The binder covers a patch of β-strands and adjoining loops on a transcriptional coactivator of the p15/PC4 family from Asticcacaulis; the sequence may be a single domain of that protein. The binder is a 123-residue nanobody (VHH). All structures and outcomes described here are computed, and none has been measured.

Target sequence: MSDLPLPIGHVTKNATEEIRVALQEYKGLKLADIRVYGRFSAAKTFAPTAKGISFNPALLPELITLLQAAEAEARKRGLMGGGDA

Starting nanobody: QVQLQESGGGLVQAGGSLRLSCTTSGLTFDKYILSWFRQAPGEEREFVGAILDFPAFADYADSVKGRFTISRDNAKNTFYLQMNSLKTEDTAVYYCAAIKYSRYRSGQEPDYWGQGTQVTVSS

Modelled complex:
């Protein structure tokens, strides 16, 4: 059905790093992977760093719920864009 | 002690193929980003490509995409650069290199280098 690895997307973390989300397979295990990628040496491309997590994709619904709750709380506390008062 | 040694370089006609080998010792492959670089006379050393086992990662310089492929054989502690559709511009000394993945930081140069093998592509 789907070939792995399957890149999902990324967000910019800072000038030299991004956070990538992908579906992976490793030693027969299907994994979701969220990981910091950084600029590789003198190349203009990004390579994976050791900063990341891999987990059973079945956990994604619960993780999404928690991230949505964190976003709501951050908005409530004015952490998303400080000029909003 | 980590050591890398290239082999398989030589003279090949344009349009031909060549496979370089990097025989390693002291490396656990899934712990390293495995890479190839090259340097033509009077030029700076140039990134050719790199792979990592997990997360699955492969990237290549635009100049070689579609023509070059990196692969590995963990049982032999060896990784390879398959070079197809060779051009005279591919003439260079080729180096294998490795970055220890657990300590990789943005902008870091490879931790270990081979000694280099000459590839000459004749017209």
């Amino acid at each position: 059905m789907s070939d792995l690895p399957l890149p999902i997307g990324h967000v910019t973390k800072n000038a030299t790093e991004e956070i990538r989300v992908a579906l992976q397979e490793y030693k027969g295990l299907k994994l979701a992977d969220i990981r910091v990628y950084g600029r590789f040496s003198a190349a203009k491309t990004f390579a994976p760093t050791a900063k990341g997590i891999s987990f059973n994709p079945a956990l994604l619904p619960e993780l999404i719920t928690l991230l949505q709750a964190a976003e709501a709380e951050a908005r409530k506390r004015g952490l998303m864009g400080g000029g909003d008062a | 002690q980590v050591q890398l040694q290239e082999s398989g370089g030589g003279l090949v006609q344009a349009g031909g193929s060549l496979r370089l080998s990097c025989t390693t010792s002291g490396l656990t492959f899934d712990k390293y980003i495995l890479s190839w670089f090259r340097q033509a006379p009077g030029e700076e050393r140039e990134f050719v490509g790199a792979i990592l086992d997990f997360p699955a990662f492969a990237d290549y310089a635009d100049s070689v995409k579609g023509r070059f492929t990196i692969s590995r054989d963990n049982a032999k502690n060896t990784f390879y650069l398959q070079m197809n559709s060779l051009k005279t511009e591919d003439t260079a000394v080729y180096y294998c290199a490795a970055i220890k993945y657990s300590r990789y930081r943005s902008g870091q140069e490879p931790d270990y280098w081979g000694q280099g093998t000459q590839v000459t592509v004749s017209s």

Residues are numbered sequentially along each chain, not by an antibody scheme, and every mutation is in the nanobody. Each trial is built on and compared with the reference, the best design up to that point. The first reference is the starting nanobody, which cannot be placed on the target with confidence.

Trial 1 combines p.Leu52Ile + p.Pro55Tyr + p.Gly107Gln, the first two in CDR2 and the third in CDR3. The original residues have no contacts that can be assigned yet. The combination is predicted to impair binding and is dropped. The variant's position is also uncertain, so contacts offer no explanation.

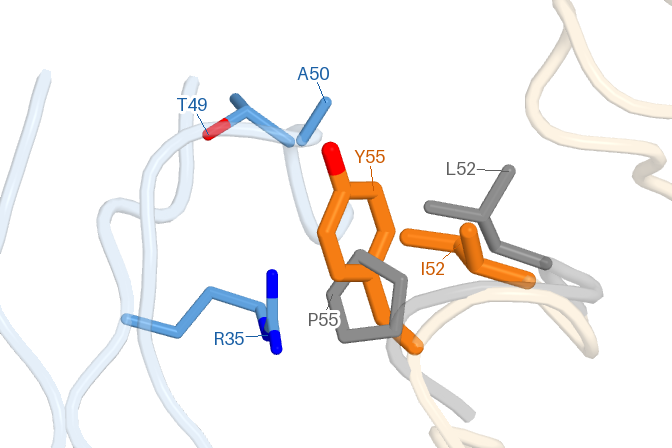
The p.Leu52Ile + p.Pro55Tyr sites near target Arg35, Thr49 and Ala50, with the old binder laid onto the new pose; in close-ups, old side chains are gray, new ones orange and target residues blue. Here and below, any dashes link polar atoms that lie close in one sampled model; the discussion ignores those that don't recur across predictions.

Trial 2, p.Leu52Met + p.Phe57Ile, exchanges two hydrophobic CDR2 residues whose partners are still undefined. It is computed to be unfavorable, and the start remains the reference. Again no reliable arrangement emerges from which to read a cause.

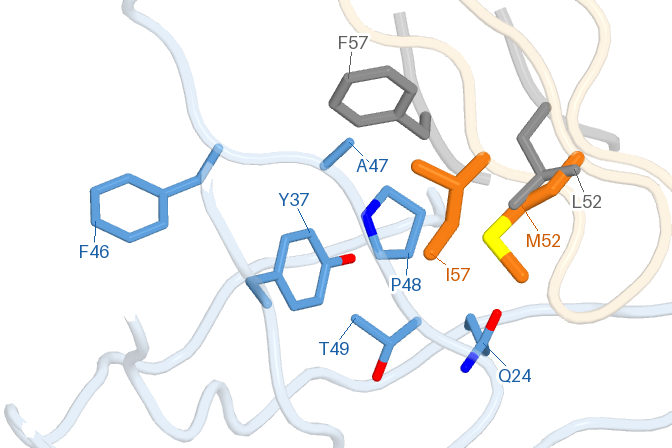
Close-up of p.Leu52Met + p.Phe57Ile with target Gln24, Tyr37 and Phe46 to Thr49.

Trial 3 makes p.Tyr104Trp in CDR3, at a tyrosine with no assignable contacts. This is predicted to improve binding greatly, and the variant becomes the reference. The nanobody now has a well-defined position, with Trp104 lying against target Gly38, Arg39, Phe40, Ala47, Pro48 and Thr49. Much of this surface is nonpolar, and it probably suits an aromatic ring system that lacks tyrosine's hydroxyl.

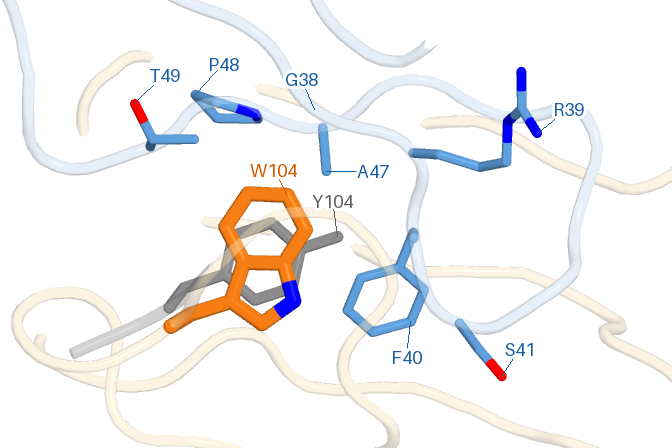
Close-up of p.Tyr104Trp among target Gly38 to Ser41 and Ala47 to Thr49.

Trial 4 is p.Ser35Ala + p.Pro55Arg + p.Ser102Thr. In the reference, Ser35 of CDR1 touches target Phe40, Pro55 rests on target Arg35 and Pro48, and Ser102 of CDR3 grazes target Ala50. The set is computed to be strongly unfavorable and is discarded. The nanobody no longer has a dependable placement. An arginine facing target Arg35 could be repelled, although any of the three mutations may be responsible.

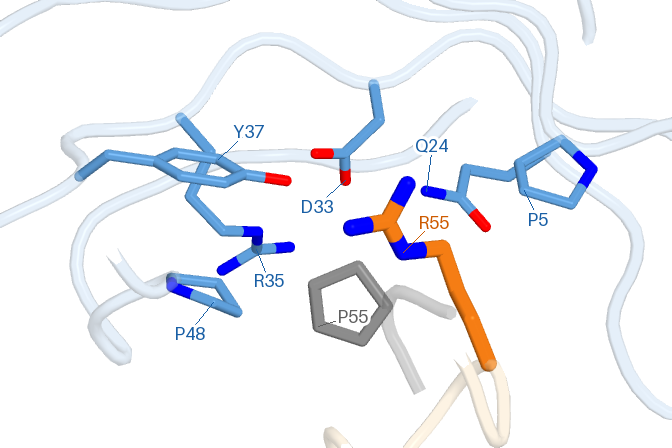
The p.Pro55Arg site near target Asp33, Arg35 and Pro48, with the variant laid onto the earlier design's pose.

In trial 5, p.Ser106Asp replaces a CDR3 serine that hydrogen-bonds to the backbone of target Thr16 and Arg39 and sits against target Gly38. The mutation is predicted to impair binding severely, so the serine stays. The complex becomes too uncertain to show new contacts. A larger, charged side chain plausibly fits poorly so close to the backbone, and the nearby target Glu17 may repel it.

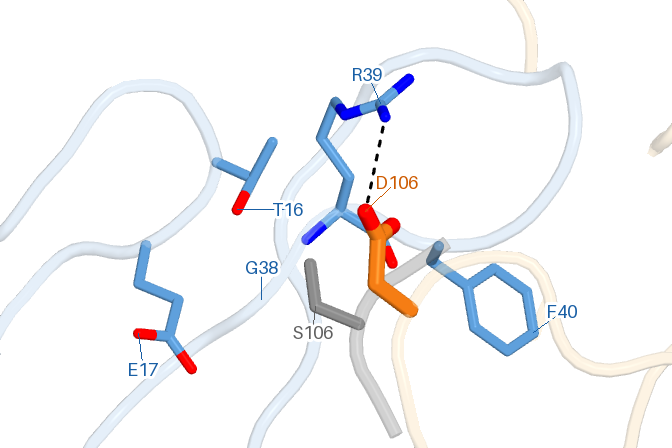
Close-up of p.Ser106Asp with target Thr16, Glu17, Gly38, Arg39 and Phe40.

Trial 6 brings together p.Phe54Tyr + p.Ala56Arg + p.Tyr101Leu. In CDR2, Phe54 lies against target Gln24, Tyr26, Leu31 and Ser54, while Ala56 touches target Pro5 and hydrogen-bonds through its backbone to target Gln24. Tyr101 of CDR3 covers target Pro48, Thr49 and Ala50 and hydrogen-bonds to target Arg35 and the Thr49 backbone. The result is computed to be favorable, and all three mutations enter the reference.

Tyr54 keeps the ring's contacts and adds a hydrogen bond to target Ser54. Arg56 keeps the alanine's contacts and adds one to the backbone of target Leu4. Leu101 stays against target Thr49 and Ala50 but gives up the tyrosine's hydrogen bonds. The new CDR2 bonds may outweigh that loss, though the individual effects cannot be separated.

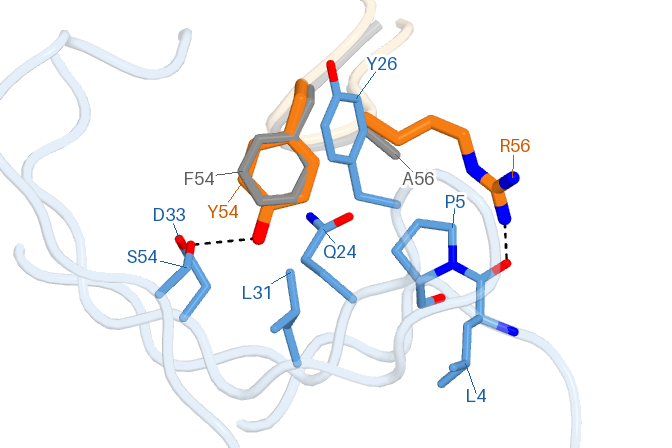
Close-up of p.Phe54Tyr + p.Ala56Arg with target Leu4, Pro5, Gln24, Tyr26, Leu31 and Ser54.

Trial 7, p.Arg56Phe + p.Ser102Leu, alters the arginine that contacts target Leu4, Pro5 and Gln24, along with the serine at the edge of target Ala50. A large impairment of binding is predicted, and neither mutation is kept. Phe56 retains only the contact with target Pro5, and Leu102 still just brushes Ala50. Elsewhere, nanobody Phe37 and Gln108 lose their contacts with target Ser41, while nanobody Glu109 gains a hydrogen bond to it. These distant changes suggest that the whole nanobody has shifted.

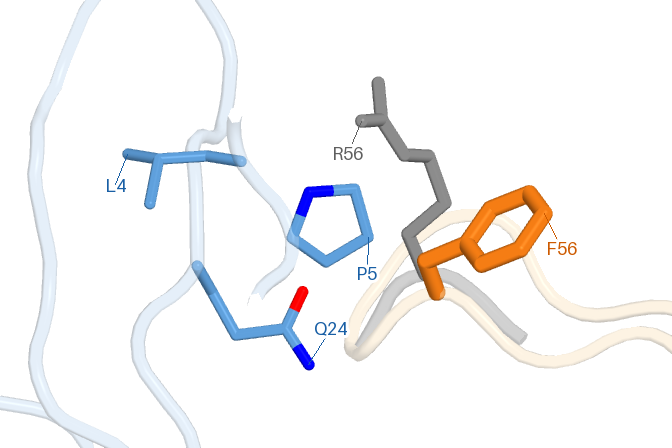
Close-up of p.Arg56Phe with target Leu4, Pro5 and Gln24.

Trial 8 tests p.Pro55Asn + p.Ser102Arg, at the proline resting on target Arg35 and Pro48 and the serine grazing target Ala50. The pair is computed to be highly unfavorable and is set aside. The nanobody cannot be reliably placed. Proline may hold CDR2 in a shape that fits the target, but the bulkier residue at 102 is an equally possible cause.

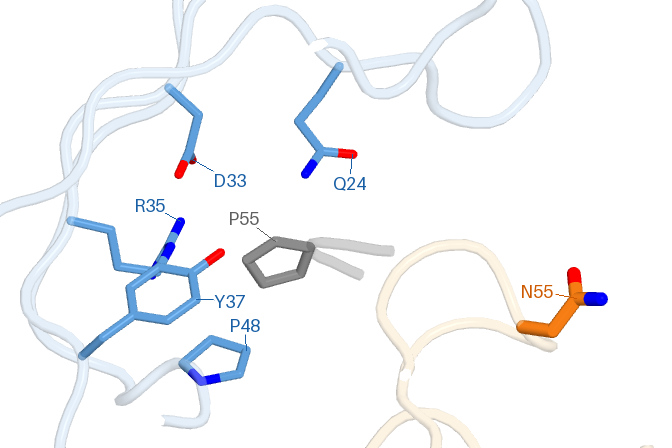
The p.Pro55Asn site near target Asp33, Arg35 and Pro48, with the variant laid onto the earlier design's pose.

Trial 9 makes p.Phe29Leu in CDR1, at a residue with no lasting contact with the target. Predicted binding is essentially unchanged, and the reference keeps Phe29. The leucine also stays clear of the target, which probably explains the neutral result. A hydrogen bond appears between nanobody Glu109 and target Ser41 without evident benefit.

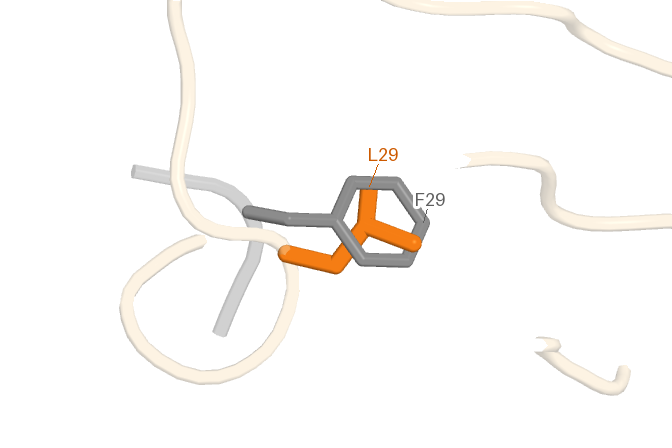
Close-up of p.Phe29Leu, with no target residue near enough to be drawn.

In trial 10, p.Leu52Arg + p.Trp104Ser replaces the leucine touching target Pro48 and the tryptophan that spans target Gly38 to Phe40 and Ala47 to Thr49. This is predicted to impair binding sharply and is not adopted. No trustworthy pose remains. Serine probably leaves the tryptophan's space unfilled, and a charge against target Pro48 may add to the cost.

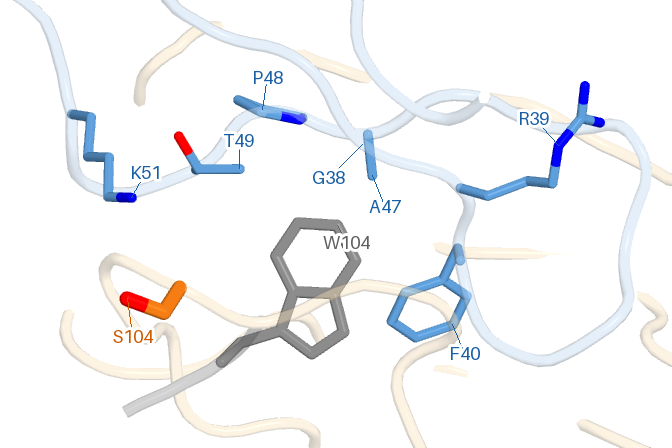
The p.Trp104Ser site near target Gly38 to Phe40 and Ala47 to Thr49, with the variant laid onto the earlier design's pose.

Trial 11 is p.Asp53Tyr + p.Pro55Leu, both in CDR2. Asp53 makes only glancing contact with target Tyr26, and Pro55 sits on target Arg35 and Pro48. The variant is computed to be very unfavorable, leaving the reference as it is. Its placement is uncertain. Leucine preserves the proline's nonpolar character but not its backbone constraint, which may matter here; the added bulk at 53 could also be at fault.

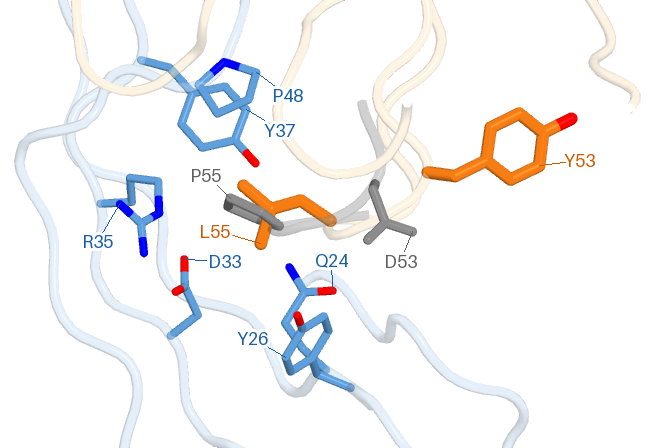
Close-up of p.Asp53Tyr + p.Pro55Leu with target Gln24, Tyr26, Arg35 and Pro48.

Trial 12 applies p.Trp104Phe + p.Ser106Ala to CDR3. The tryptophan lies across target Gly38 to Phe40 and Ala47 to Thr49, and the serine touches target Glu17 and Gly38 while hydrogen-bonding to the backbone of target Thr16 and Arg39. Together the mutations are predicted to improve binding, and both are carried forward.

Phe104 keeps the tryptophan's contacts except for target Arg39. Ala106 nestles against target Thr16, Glu17 and Gly38 with no side-chain hydrogen bonds. Those bonds therefore seem dispensable, and the earlier aspartate more likely suffered from its charge or size. The smaller pair may let CDR3 sit more snugly, but neither mutation can be credited alone.

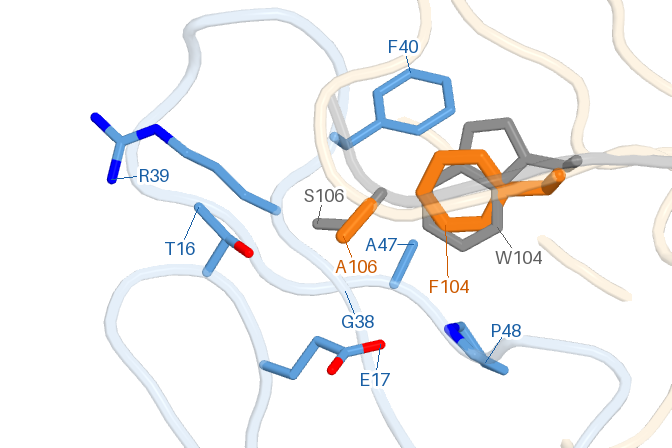
Close-up of p.Trp104Phe + p.Ser106Ala with target Thr16, Glu17, Gly38 to Phe40, Ala47 and Pro48.

Trial 13, p.Phe104Ser, replaces the ring that contacts target Gly38, Phe40, Ala47, Pro48 and Thr49. The change is computed to be strongly unfavorable, and Phe104 stays. Ser104 only skims target Pro48, Thr49 and Ala50. Nanobody Ile33 and Ser35 also come away from target Phe40, and the backbone hydrogen bond between nanobody Gln108 and target Ser41 disappears. The ring thus appears to anchor the surrounding interface as well as making its own contacts.

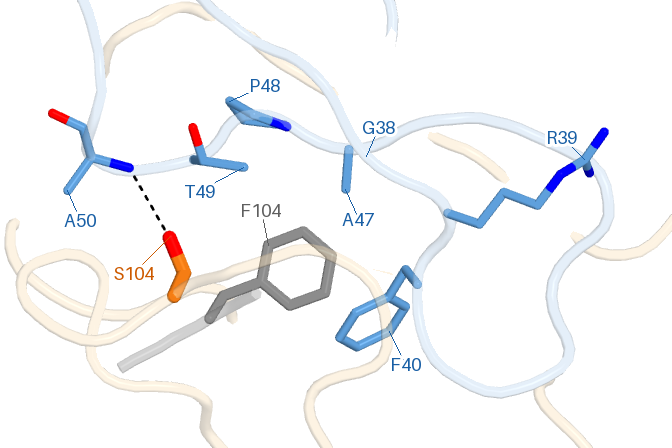
Close-up of p.Phe104Ser with target Gly38 to Phe40 and Ala47 to Ala50.

Trial 14 combines p.Asp30Gly + p.Ser35Gly + p.Asp53Asn. Asp30 of CDR1 has no persistent partner, Ser35 touches target Phe40, and Asp53 grazes target Tyr26. The combination is predicted to impair binding greatly and is dropped. Gly30 and Asn53 behave much like their predecessors, but Gly35 no longer reaches the target. Nanobody Ile33 loses target Phe40, and nanobody Phe37 and Gln108 lose target Ser41. A loosened fit around Phe40 is a plausible cause, although position 35 is not tested alone.

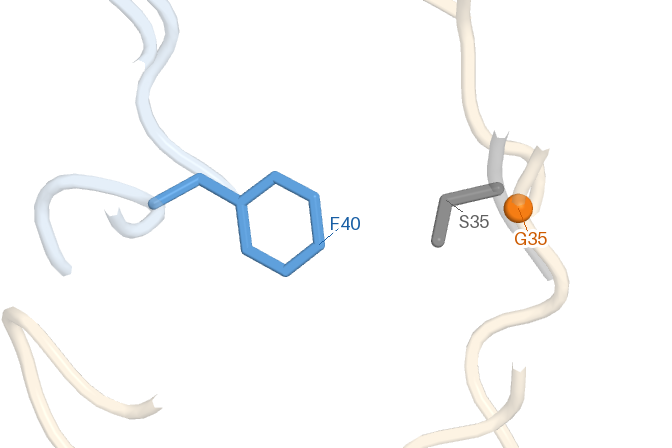
Close-up of p.Ser35Gly beside target Phe40.

Trial 15 makes p.Asp30Tyr, at the CDR1 aspartate that stays clear of the target. It is computed to be about neutral, so Asp30 is retained. The tyrosine just reaches target Tyr26, apparently too lightly to matter.

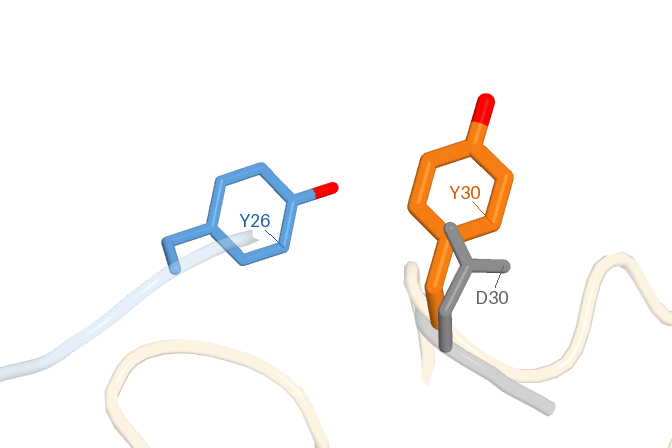
Close-up of p.Asp30Tyr with target Tyr26.

Trial 16 is p.Tyr54Phe + p.Arg56Ser + p.Gln108Gly. Tyr54 lies against target Gln24, Tyr26 and Leu31 and hydrogen-bonds to target Ser54. Arg56 touches target Pro5 and bonds through its backbone to target Gln24, while Gln108 of CDR3 shares a backbone hydrogen bond with target Ser41. The set is predicted to impair binding severely and is discarded.

Phe54 keeps the ring's contacts without the hydrogen bond, and Ser56 preserves the arginine's contacts. Gly108 loses the backbone bond and only brushes target Arg39 to Ser41. Nanobody Ile33 and Ser35 part from target Phe40, and nanobody Phe37 from target Ser41. Glycine may make this stretch of CDR3 too flexible, and the missing hydroxyl at 54 could contribute.

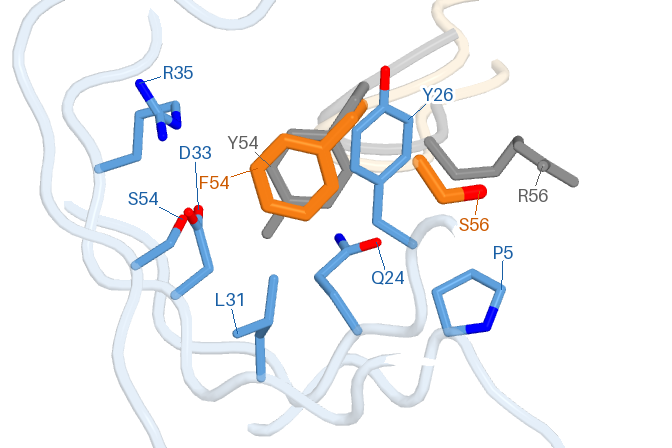
Close-up of p.Tyr54Phe + p.Arg56Ser with target Pro5, Gln24, Tyr26, Leu31 and Ser54.

In trial 17, p.Arg105Gln replaces a CDR3 arginine lying near the similarly charged target Lys51. Binding is predicted to stay about the same, and the reference keeps Arg105. Gln105 lightly touches target Arg39, and nanobody Pro55 gains a contact with target Gln24. The repulsion was probably weak, perhaps because both long side chains can turn toward solvent.

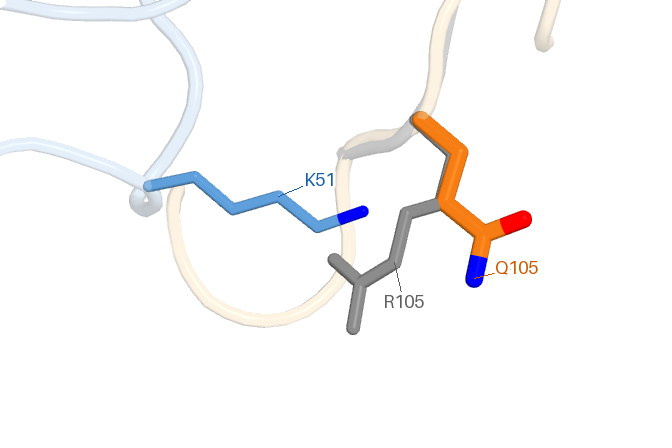
Close-up of p.Arg105Gln with target Lys51.

Trial 18, p.Ile33Val, shortens a CDR1 side chain that rests against target Phe40. The mutation is computed to be highly unfavorable and is not kept. Val33 still touches Phe40, so the contacts do not explain the size of the effect. Isoleucine's extra carbon may be needed to fill the space beside the ring.

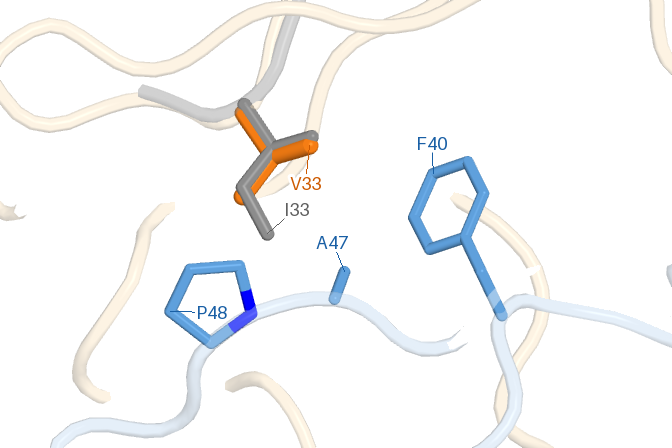
Close-up of p.Ile33Val with target Phe40, Ala47 and Pro48.

The best design overall is the one from trial 12, which differs from the start by p.Phe54Tyr + p.Ala56Arg + p.Tyr101Leu + p.Tyr104Phe + p.Ser106Ala. These mutations are predicted to improve binding greatly, and the interface is modelled with confidence.

Final nanobody: QVQLQESGGGLVQAGGSLRLSCTTSGLTFDKYILSWFRQAPGEEREFVGAILDYPRFADYADSVKGRFTISRDNAKNTFYLQMNSLKTEDTAVYYCAAIKLSRFRAGQEPDYWGQGTQVTVSS

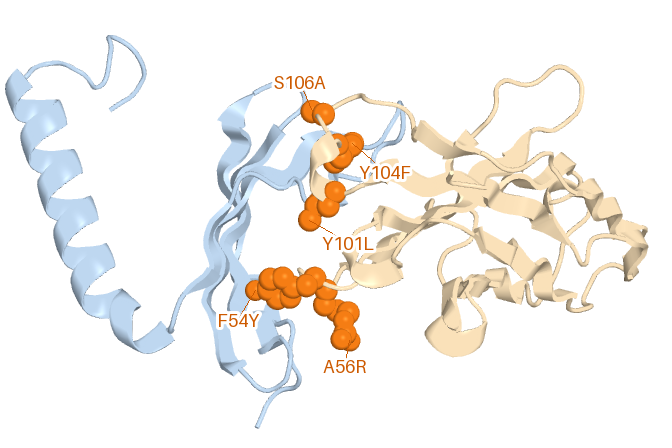
The whole final complex, with the target pale blue, the nanobody pale orange and side chains that differ from the start shown as orange spheres.

The predictions favor a binder that closely surrounds target Phe40, here with Ile33, Ser35, Ile99, Phe104, Pro110 and the framework residues Phe37 and Phe47. The clearest preferences are isoleucine at 33 and a nonpolar aromatic at 104, either phenylalanine or tryptophan, bridging target Phe40 and Pro48. Position 106 suits a small, uncharged residue. Next to it, the backbones of Gly107 and Gln108 pair with target Arg39 and Ser41.

In CDR2, the favored arrangement has Leu52, Pro55 and Phe57 around target Pro48, Tyr54 hydrogen-bonded to target Ser54, and the backbone of residue 56 bonded to target Gln24. Support for these side chains, as for Ser35 and Ser102, comes only from combined mutations. The substitutions tried singly at nanobody positions 29, 30 and 105 make little predicted difference.

The predictions argue against serine at 104, valine at 33 and aspartate at 106. Less directly, they discourage replacing Pro55, enlarging Ser102 or putting glycine at 35 or 108.